Nanobody designs against an HK97 gp10 family phage protein

The starting design was a 114-residue nanobody (VHH) modeled against two helical stretches of an HK97 gp10 family phage protein from Archangiaceae. The target sequence may be one domain of that protein. The structures were computed rather than measured, so every binding effect described here is a prediction.

Target sequence: MPPRRNSRIRVKMKVDVRPLRLLRDNAQQVLRALDHPLRDAARLILDISLFFVPRGGAPGDPLNLADTAFLDGPFFNPERKSSTWTCGYAHPAAGAIHQGFHWGDALKPPPDFLRRATKGISRQLKKGVGTVLMQEIAKLTS

Starting nanobody: QVQLQESGGGLVQAGGSLRLSCAASGSIDSDDPMGWYRQAPGKQREFVAISADGRNYYAGSVKGRFTISRDNAKNTVYLQMNSLEPEDTAVYYCNVFQFLSFYWGQGTQVTVSA

Numbering runs sequentially along each chain, not by an antibody scheme. The nanobody's CDR1 faced a basic patch, where Asp29 and Asp32 paired with target Lys127, and Asp31 joined CDR2 Asp53 in pairing with target Arg123. CDR2 Tyr57 and Tyr58 met target Phe51, while framework Tyr37 and Phe47 met target Asp47. CDR3 laid Phe97, Phe99, Leu100 and Phe102 across both helical stretches.

All mutations were in the nanobody. Each candidate was built on and compared with the baseline, the best design up to that point, and its mutations were carried forward only if it became the new baseline.

The first candidate, p.Phe97Tyr in CDR3, was a poorer predicted binder. Like phenylalanine, tyrosine packed against target Asp40, Ala41 and Leu44, and it added a hydrogen bond to the Ala41 backbone. That bond may not have repaid the cost of removing a hydroxyl from water.

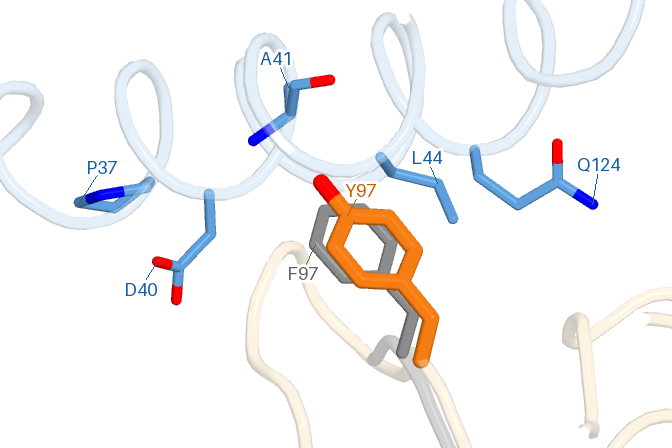
The p.Phe97Tyr site with target Asp40, Ala41 and Leu44, showing the old side chain in gray, the new one in orange and target residues in blue. Each close-up shows one of several predicted models, with close polar atoms joined by dashes; the text follows the consensus of the predictions, so the two can differ.

Combining p.Asp31Leu in CDR1 with p.Leu100Phe in CDR3 left predicted binding about the same. Leu31 gave up the aspartate's salt bridge to target Arg123 and backbone hydrogen bond to Gln124, finding no stable partner. Phe100 lost target Leu125 but reached Leu38, Ala41 and Val132. A loss and a gain may have canceled, or neither mattered much.

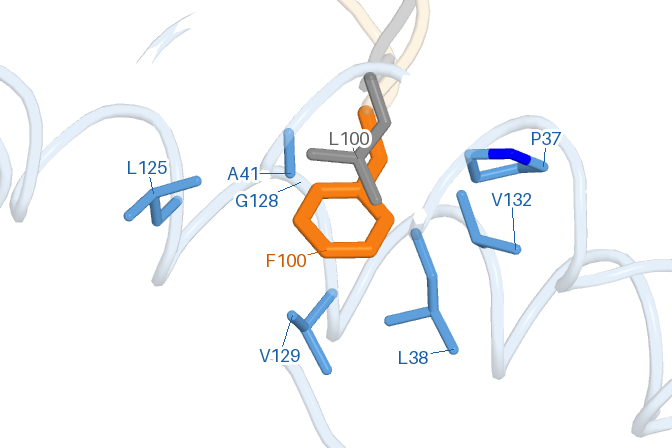
The p.Leu100Phe site among target Pro37, Leu38, Ala41, Leu125 and Val132.

In CDR2, p.Tyr57Met was computed to be strongly unfavorable. Tyrosine had rested against target Ile48, Phe51 and Phe52, whereas the methionine design could not be placed reliably on the target. A broad, rigid ring probably suited this aromatic patch in a way a flexible chain could not.

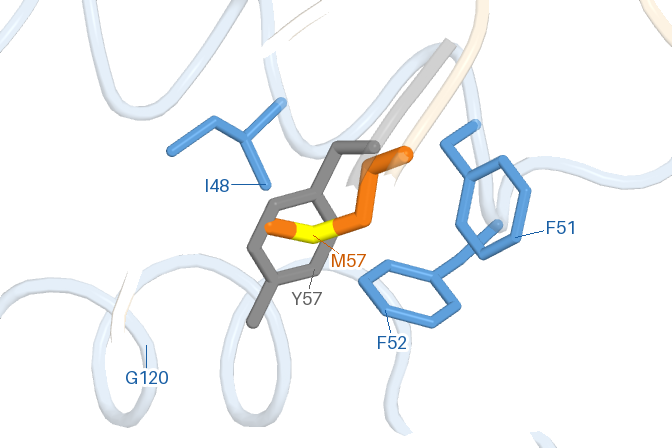
The p.Tyr57Met site beside target Ile48, Phe51 and Phe52.

The CDR1 mutation p.Asp31Glu was computed to be roughly neutral. Glutamate kept the salt bridge to target Arg123 and the backbone hydrogen bond to Gln124. Its longer chain also lay against Arg123, without evident benefit.

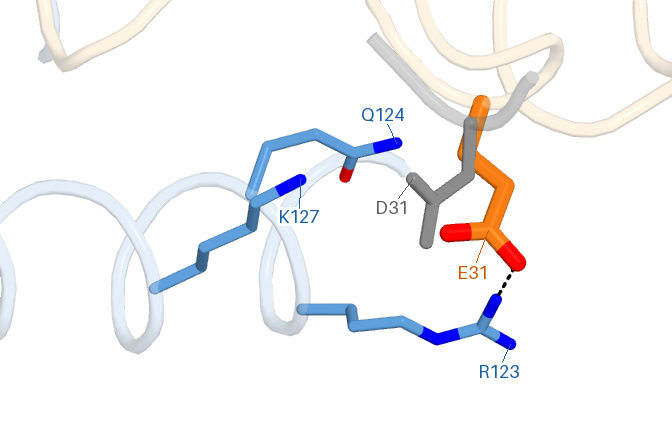
The p.Asp31Glu site with target Arg123, Gln124 and Lys127.

With p.Asn56His in CDR2, predicted binding hardly moved. Both side chains only grazed target Phe51, consistent with a position at the edge of the interface.

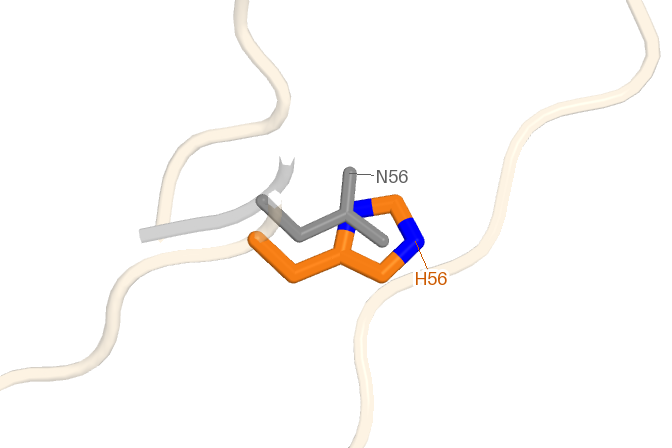
The p.Asn56His site, with no target residue near enough to be drawn.

The candidate carrying p.Gly54Thr and p.Tyr58Leu, both in CDR2, was a better predicted binder and became the baseline. Position 54 had no lasting target contact before or after, and leucine only brushed target Phe51, where tyrosine had packed. The contacts did not explain the gain. Threonine may have restrained the loop, but neither mutation was tested alone.

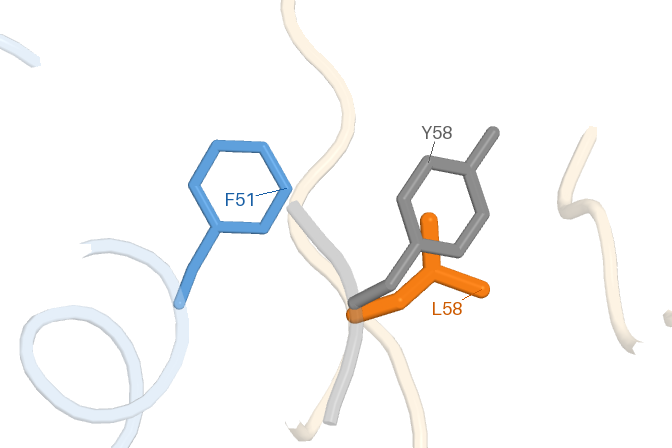
The p.Tyr58Leu site next to target Phe51.

Introducing p.Phe99Lys in CDR3 made little computed difference. Lysine lay against target Thr131 as phenylalanine had, although a backbone hydrogen bond between nanobody Phe102 and target Asp40 disappeared. The methylene chain of lysine apparently served about as well as a ring.

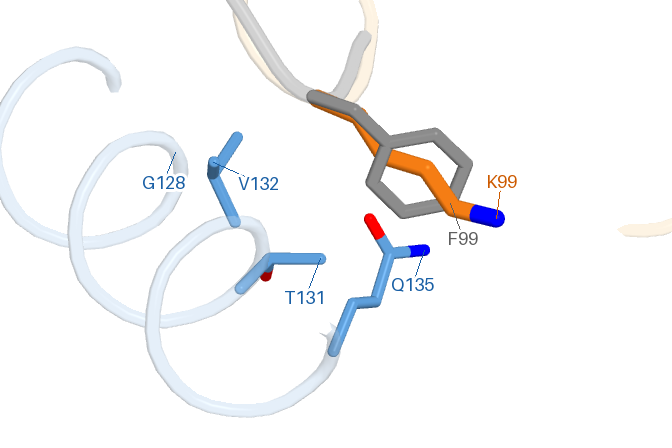
The p.Phe99Lys site near target Gly128, Thr131, Val132 and Gln135.

Next came p.Asp31Ile in CDR1, which was computed to be favorable and entered the baseline. Isoleucine traded the salt bridge to target Arg123 and the backbone hydrogen bond to Gln124 for packing against Arg123, Gln124 and Lys127. Nanobody Arg55 also settled against target Phe51, and Phe97 against target Gln124, while the Phe102 backbone bond was lost. Long polar side chains have nonpolar stems, and isoleucine probably covered these while neighboring aspartates paired with the charges. Leucine had made no such contacts, suggesting that shape mattered as well as hydrophobicity.

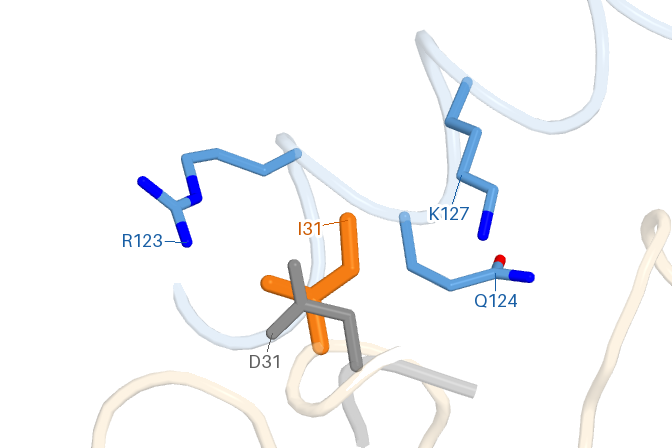
The p.Asp31Ile site with target Arg123, Gln124 and Lys127.

Together, p.Asp53Ser and p.Arg55Lys in CDR2 gave a poorer predicted binder. Serine lost the aspartate's salt bridge and packing with target Arg123 and only skimmed Gln124. Lysine, lacking the flat guanidinium group of arginine, did not hold on to target Phe51. Either loss could have been responsible.

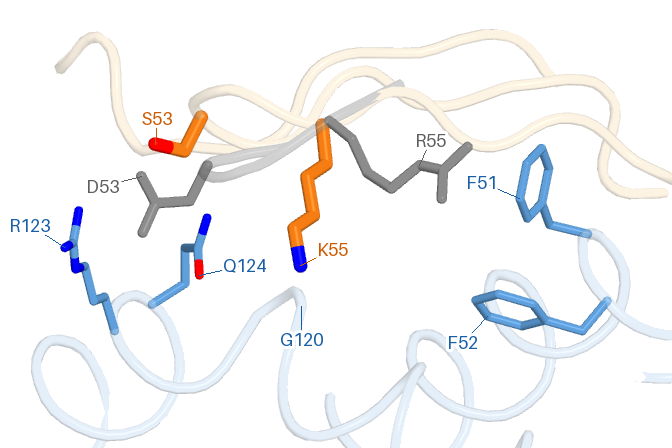
The p.Asp53Ser and p.Arg55Lys sites with target Phe51, Phe52, Arg123 and Gln124.

Pairing p.Leu58Ile in CDR2 with p.Phe102Val in CDR3 was computed to be highly unfavorable. No dependable bound arrangement emerged. Leu58 had only light contact with target Phe51, whereas Phe102 had covered target Asp40, Arg43 and Leu44. Removing that ring seemed the likelier cause, though the effects were not separated.

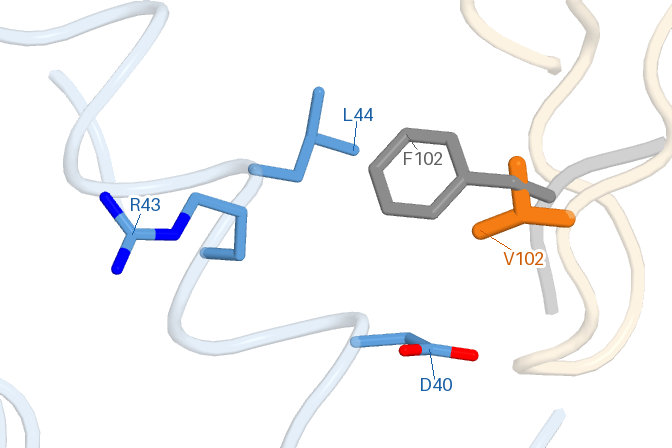
The p.Phe102Val site facing target Asp40, Arg43 and Leu44.

For p.Gln98Arg in CDR3, predicted binding was essentially unchanged. Glutamine had made slight contact with target Gln124. Arginine put a positive charge near target Lys127, and nanobody Asp32 lost its salt bridge to that lysine. The contacts did not show why this cost so little.

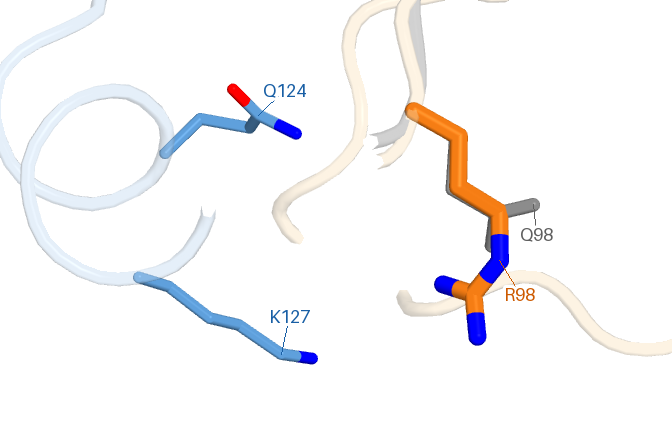
The p.Gln98Arg site near target Gln124 and Lys127.

The CDR2 mutations p.Asn56Asp and p.Leu58Trp produced a better predicted binder, which took over as the baseline. Asp56 remained at the fringe of target Phe51, while Trp58 packed against the ring that leucine had only brushed. In the framework, Phe47 gained target Leu50 and Lys63 lost target Phe51. The broad indole offered a plausible explanation, but the new charge at 56 could also have contributed.

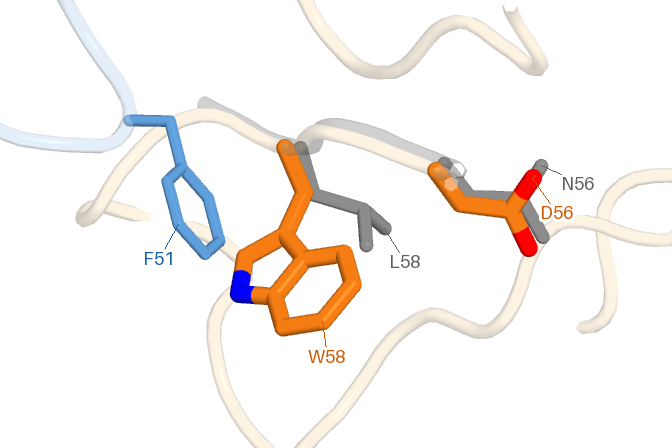
The p.Leu58Trp and p.Asn56Asp sites with target Phe51.

A candidate with p.Arg55Phe and p.Trp58Lys, again in CDR2, was a much poorer predicted binder. Phe55 left target Phe51 for Ile48, Gly120 and Ile121, Lys58 scarcely reached Phe51, and nanobody Ile50 lost target Ile48. Uncovering Phe51 at both positions probably outweighed the new hydrophobic contacts.

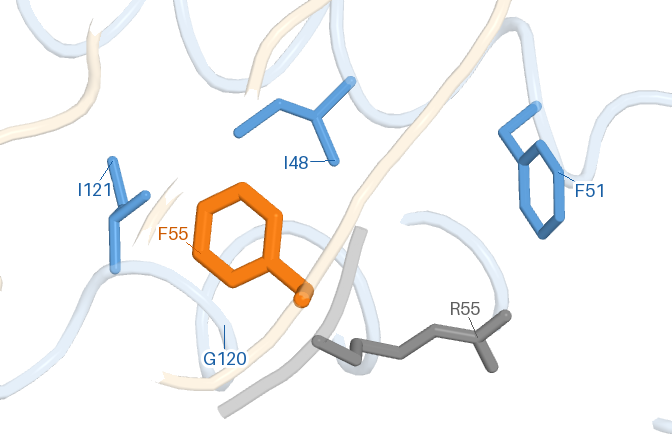
The p.Arg55Phe site among target Ile48, Phe51, Gly120 and Ile121.

When p.Tyr57Leu in CDR2 accompanied p.Leu100Phe in CDR3, the result was computed to be strongly unfavorable. Leu57 kept none of the tyrosine's contacts with target Ile48, Phe51 and Phe52, and nanobody Arg55 also left Phe51. Phe100 retained its site and added target Met13, Leu38 and Ala41. Since Phe100 had appeared in a neutral pair and Met57 alone had been damaging, suspicion fell mainly on the loss of Tyr57.

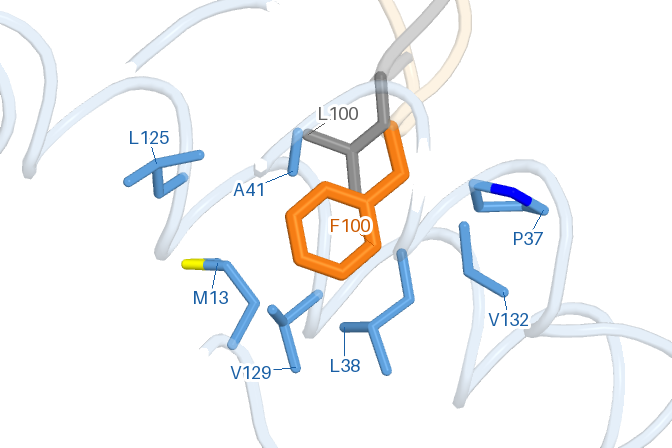
The p.Leu100Phe site with target Met13, Pro37, Leu38, Ala41 and Leu125.

Applying p.Thr54Gly and p.Trp58Tyr restored two starting CDR2 residues and yielded a far poorer predicted binder. Position 54 still had no stable target contact, and Tyr58 still packed against target Phe51. Farther away, nanobody Ile31 lost target Arg123, Asp32 lost its salt bridge to target Lys127, and Phe47 lost target Leu50. The pair may have influenced how the whole nanobody sat, though their separate roles remained unknown.

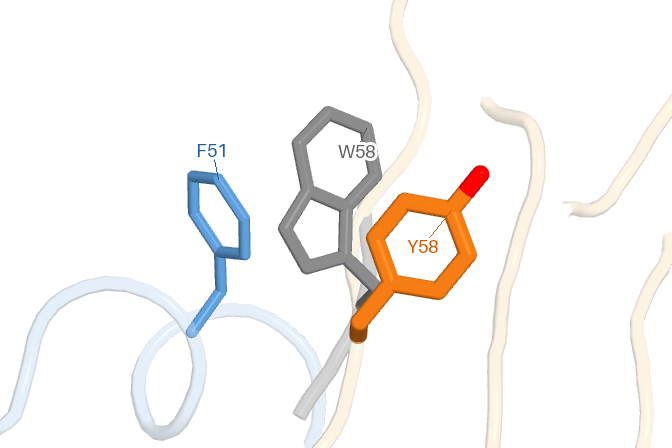
The p.Trp58Tyr site beside target Phe51.

The combination of p.Ile31Leu in CDR1 and p.Leu100Met in CDR3 was computed to be unfavorable. Leu31 made a backbone hydrogen bond to target Gln124 but lost the isoleucine's packing on Arg123 and Lys127. Met100 exchanged target Leu125 for Leu38. New hydrogen bonds elsewhere evidently did not compensate. The result fitted a preference for isoleucine's shape at 31, without clearing methionine.

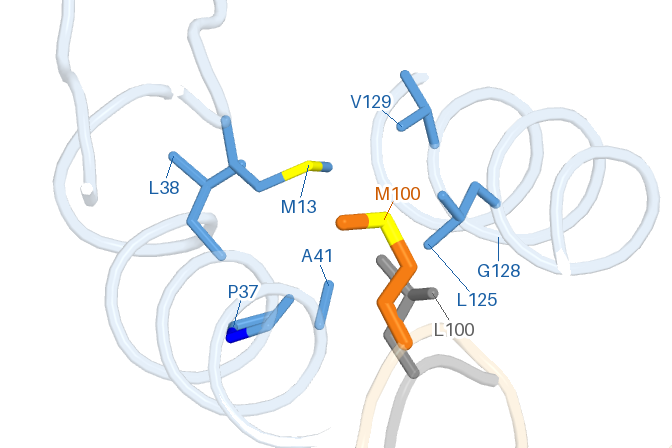
The p.Leu100Met site among target Pro37, Leu38, Leu125, Gly128 and Val129.

With p.Asp53Gln in CDR2 and p.Phe102Ile in CDR3, the nanobody was a much poorer predicted binder. Neutral Gln53 lost the salt bridge to target Arg123, and Ile102 kept target Asp40 but no longer reached Arg43 or Leu44. Nanobody Ile31 also lost target Arg123, and Asp32 its salt bridge to Lys127. This echoed earlier results at both positions, again without isolating either.

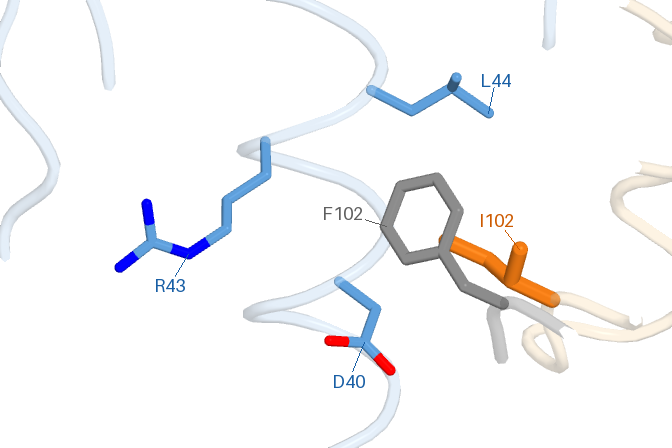
The p.Phe102Ile site with target Asp40, Arg43 and Leu44.

Placing tyrosines in CDR1 and CDR3, through p.Ile31Tyr and p.Leu100Tyr, was computed to be unfavorable. Tyr31 packed on target Arg123 and made a backbone hydrogen bond to Gln124, but lost Lys127, as did nanobody Asp32. Tyr100 added target Met13 and Ala41 and hydrogen-bonded to the Leu125 backbone. Disruption around Lys127, or a hydroxyl buried in a nonpolar pocket, may have offset those gains.

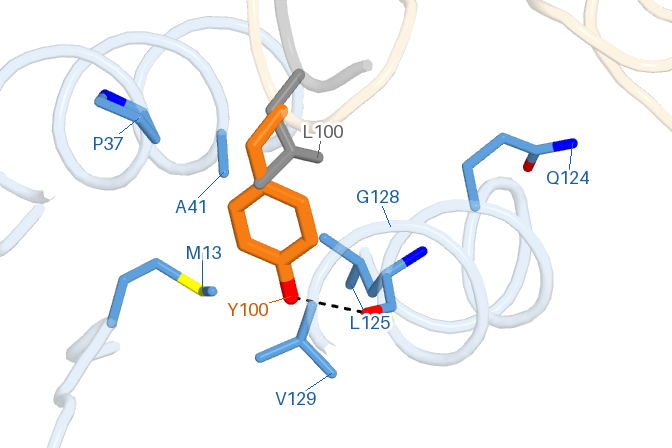
The p.Leu100Tyr site among target Met13, Pro37, Ala41, Leu125 and Val129.

The best design overall was the baseline carrying p.Asp31Ile, p.Gly54Thr, p.Asn56Asp and p.Tyr58Trp. It was a far better predicted binder than the start, with a confidently modeled interface.

Final nanobody: QVQLQESGGGLVQAGGSLRLSCAASGSIDSIDPMGWYRQAPGKQREFVAISADTRDYWAGSVKGRFTISRDNAKNTVYLQMNSLEPEDTAVYYCNVFQFLSFYWGQGTQVTVSA

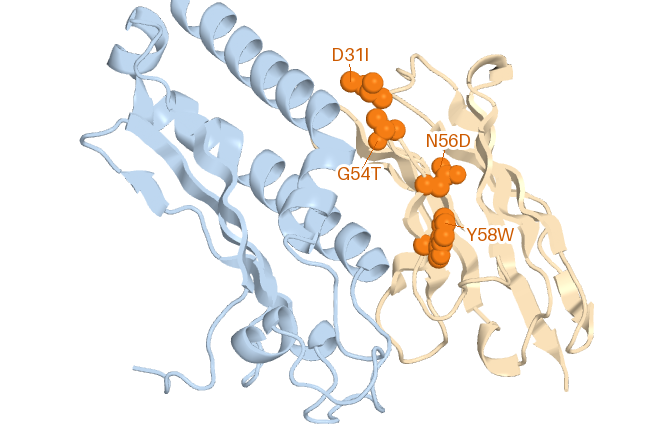
The whole final complex, with the target in pale blue, the nanobody in pale orange and the side chains that differ from the start as orange spheres.

Around target Ile48, Phe51 and Phe52, the predictions favored aromatic cover, most clearly from nanobody Tyr57, with Trp58 and Arg55 alongside. Thr54 and Asp56 belonged to favorable pairs, though their own contributions were unresolved. At target Arg123 and Lys127, the favored arrangement was Ile31 on the nonpolar stems, with Asp29, Asp32 and Asp53 meeting the charges. In CDR3, it was Phe97 and Phe102 over target Asp40 and Leu44, with Leu100 among target Pro37, Leu125, Gly128 and Val129. Framework Tyr37 and Phe47 contacted target Asp47 but were never varied, and positions 98 and 99 tolerated a positive charge without gain.

The predictions argued against replacing the Tyr57 ring with an aliphatic chain or adding a hydroxyl at 97. Less directly, since the evidence came from paired mutations, they also disfavored shrinking Phe102, neutralizing Asp53, putting lysine at 58 and exchanging Ile31 for leucine or tyrosine.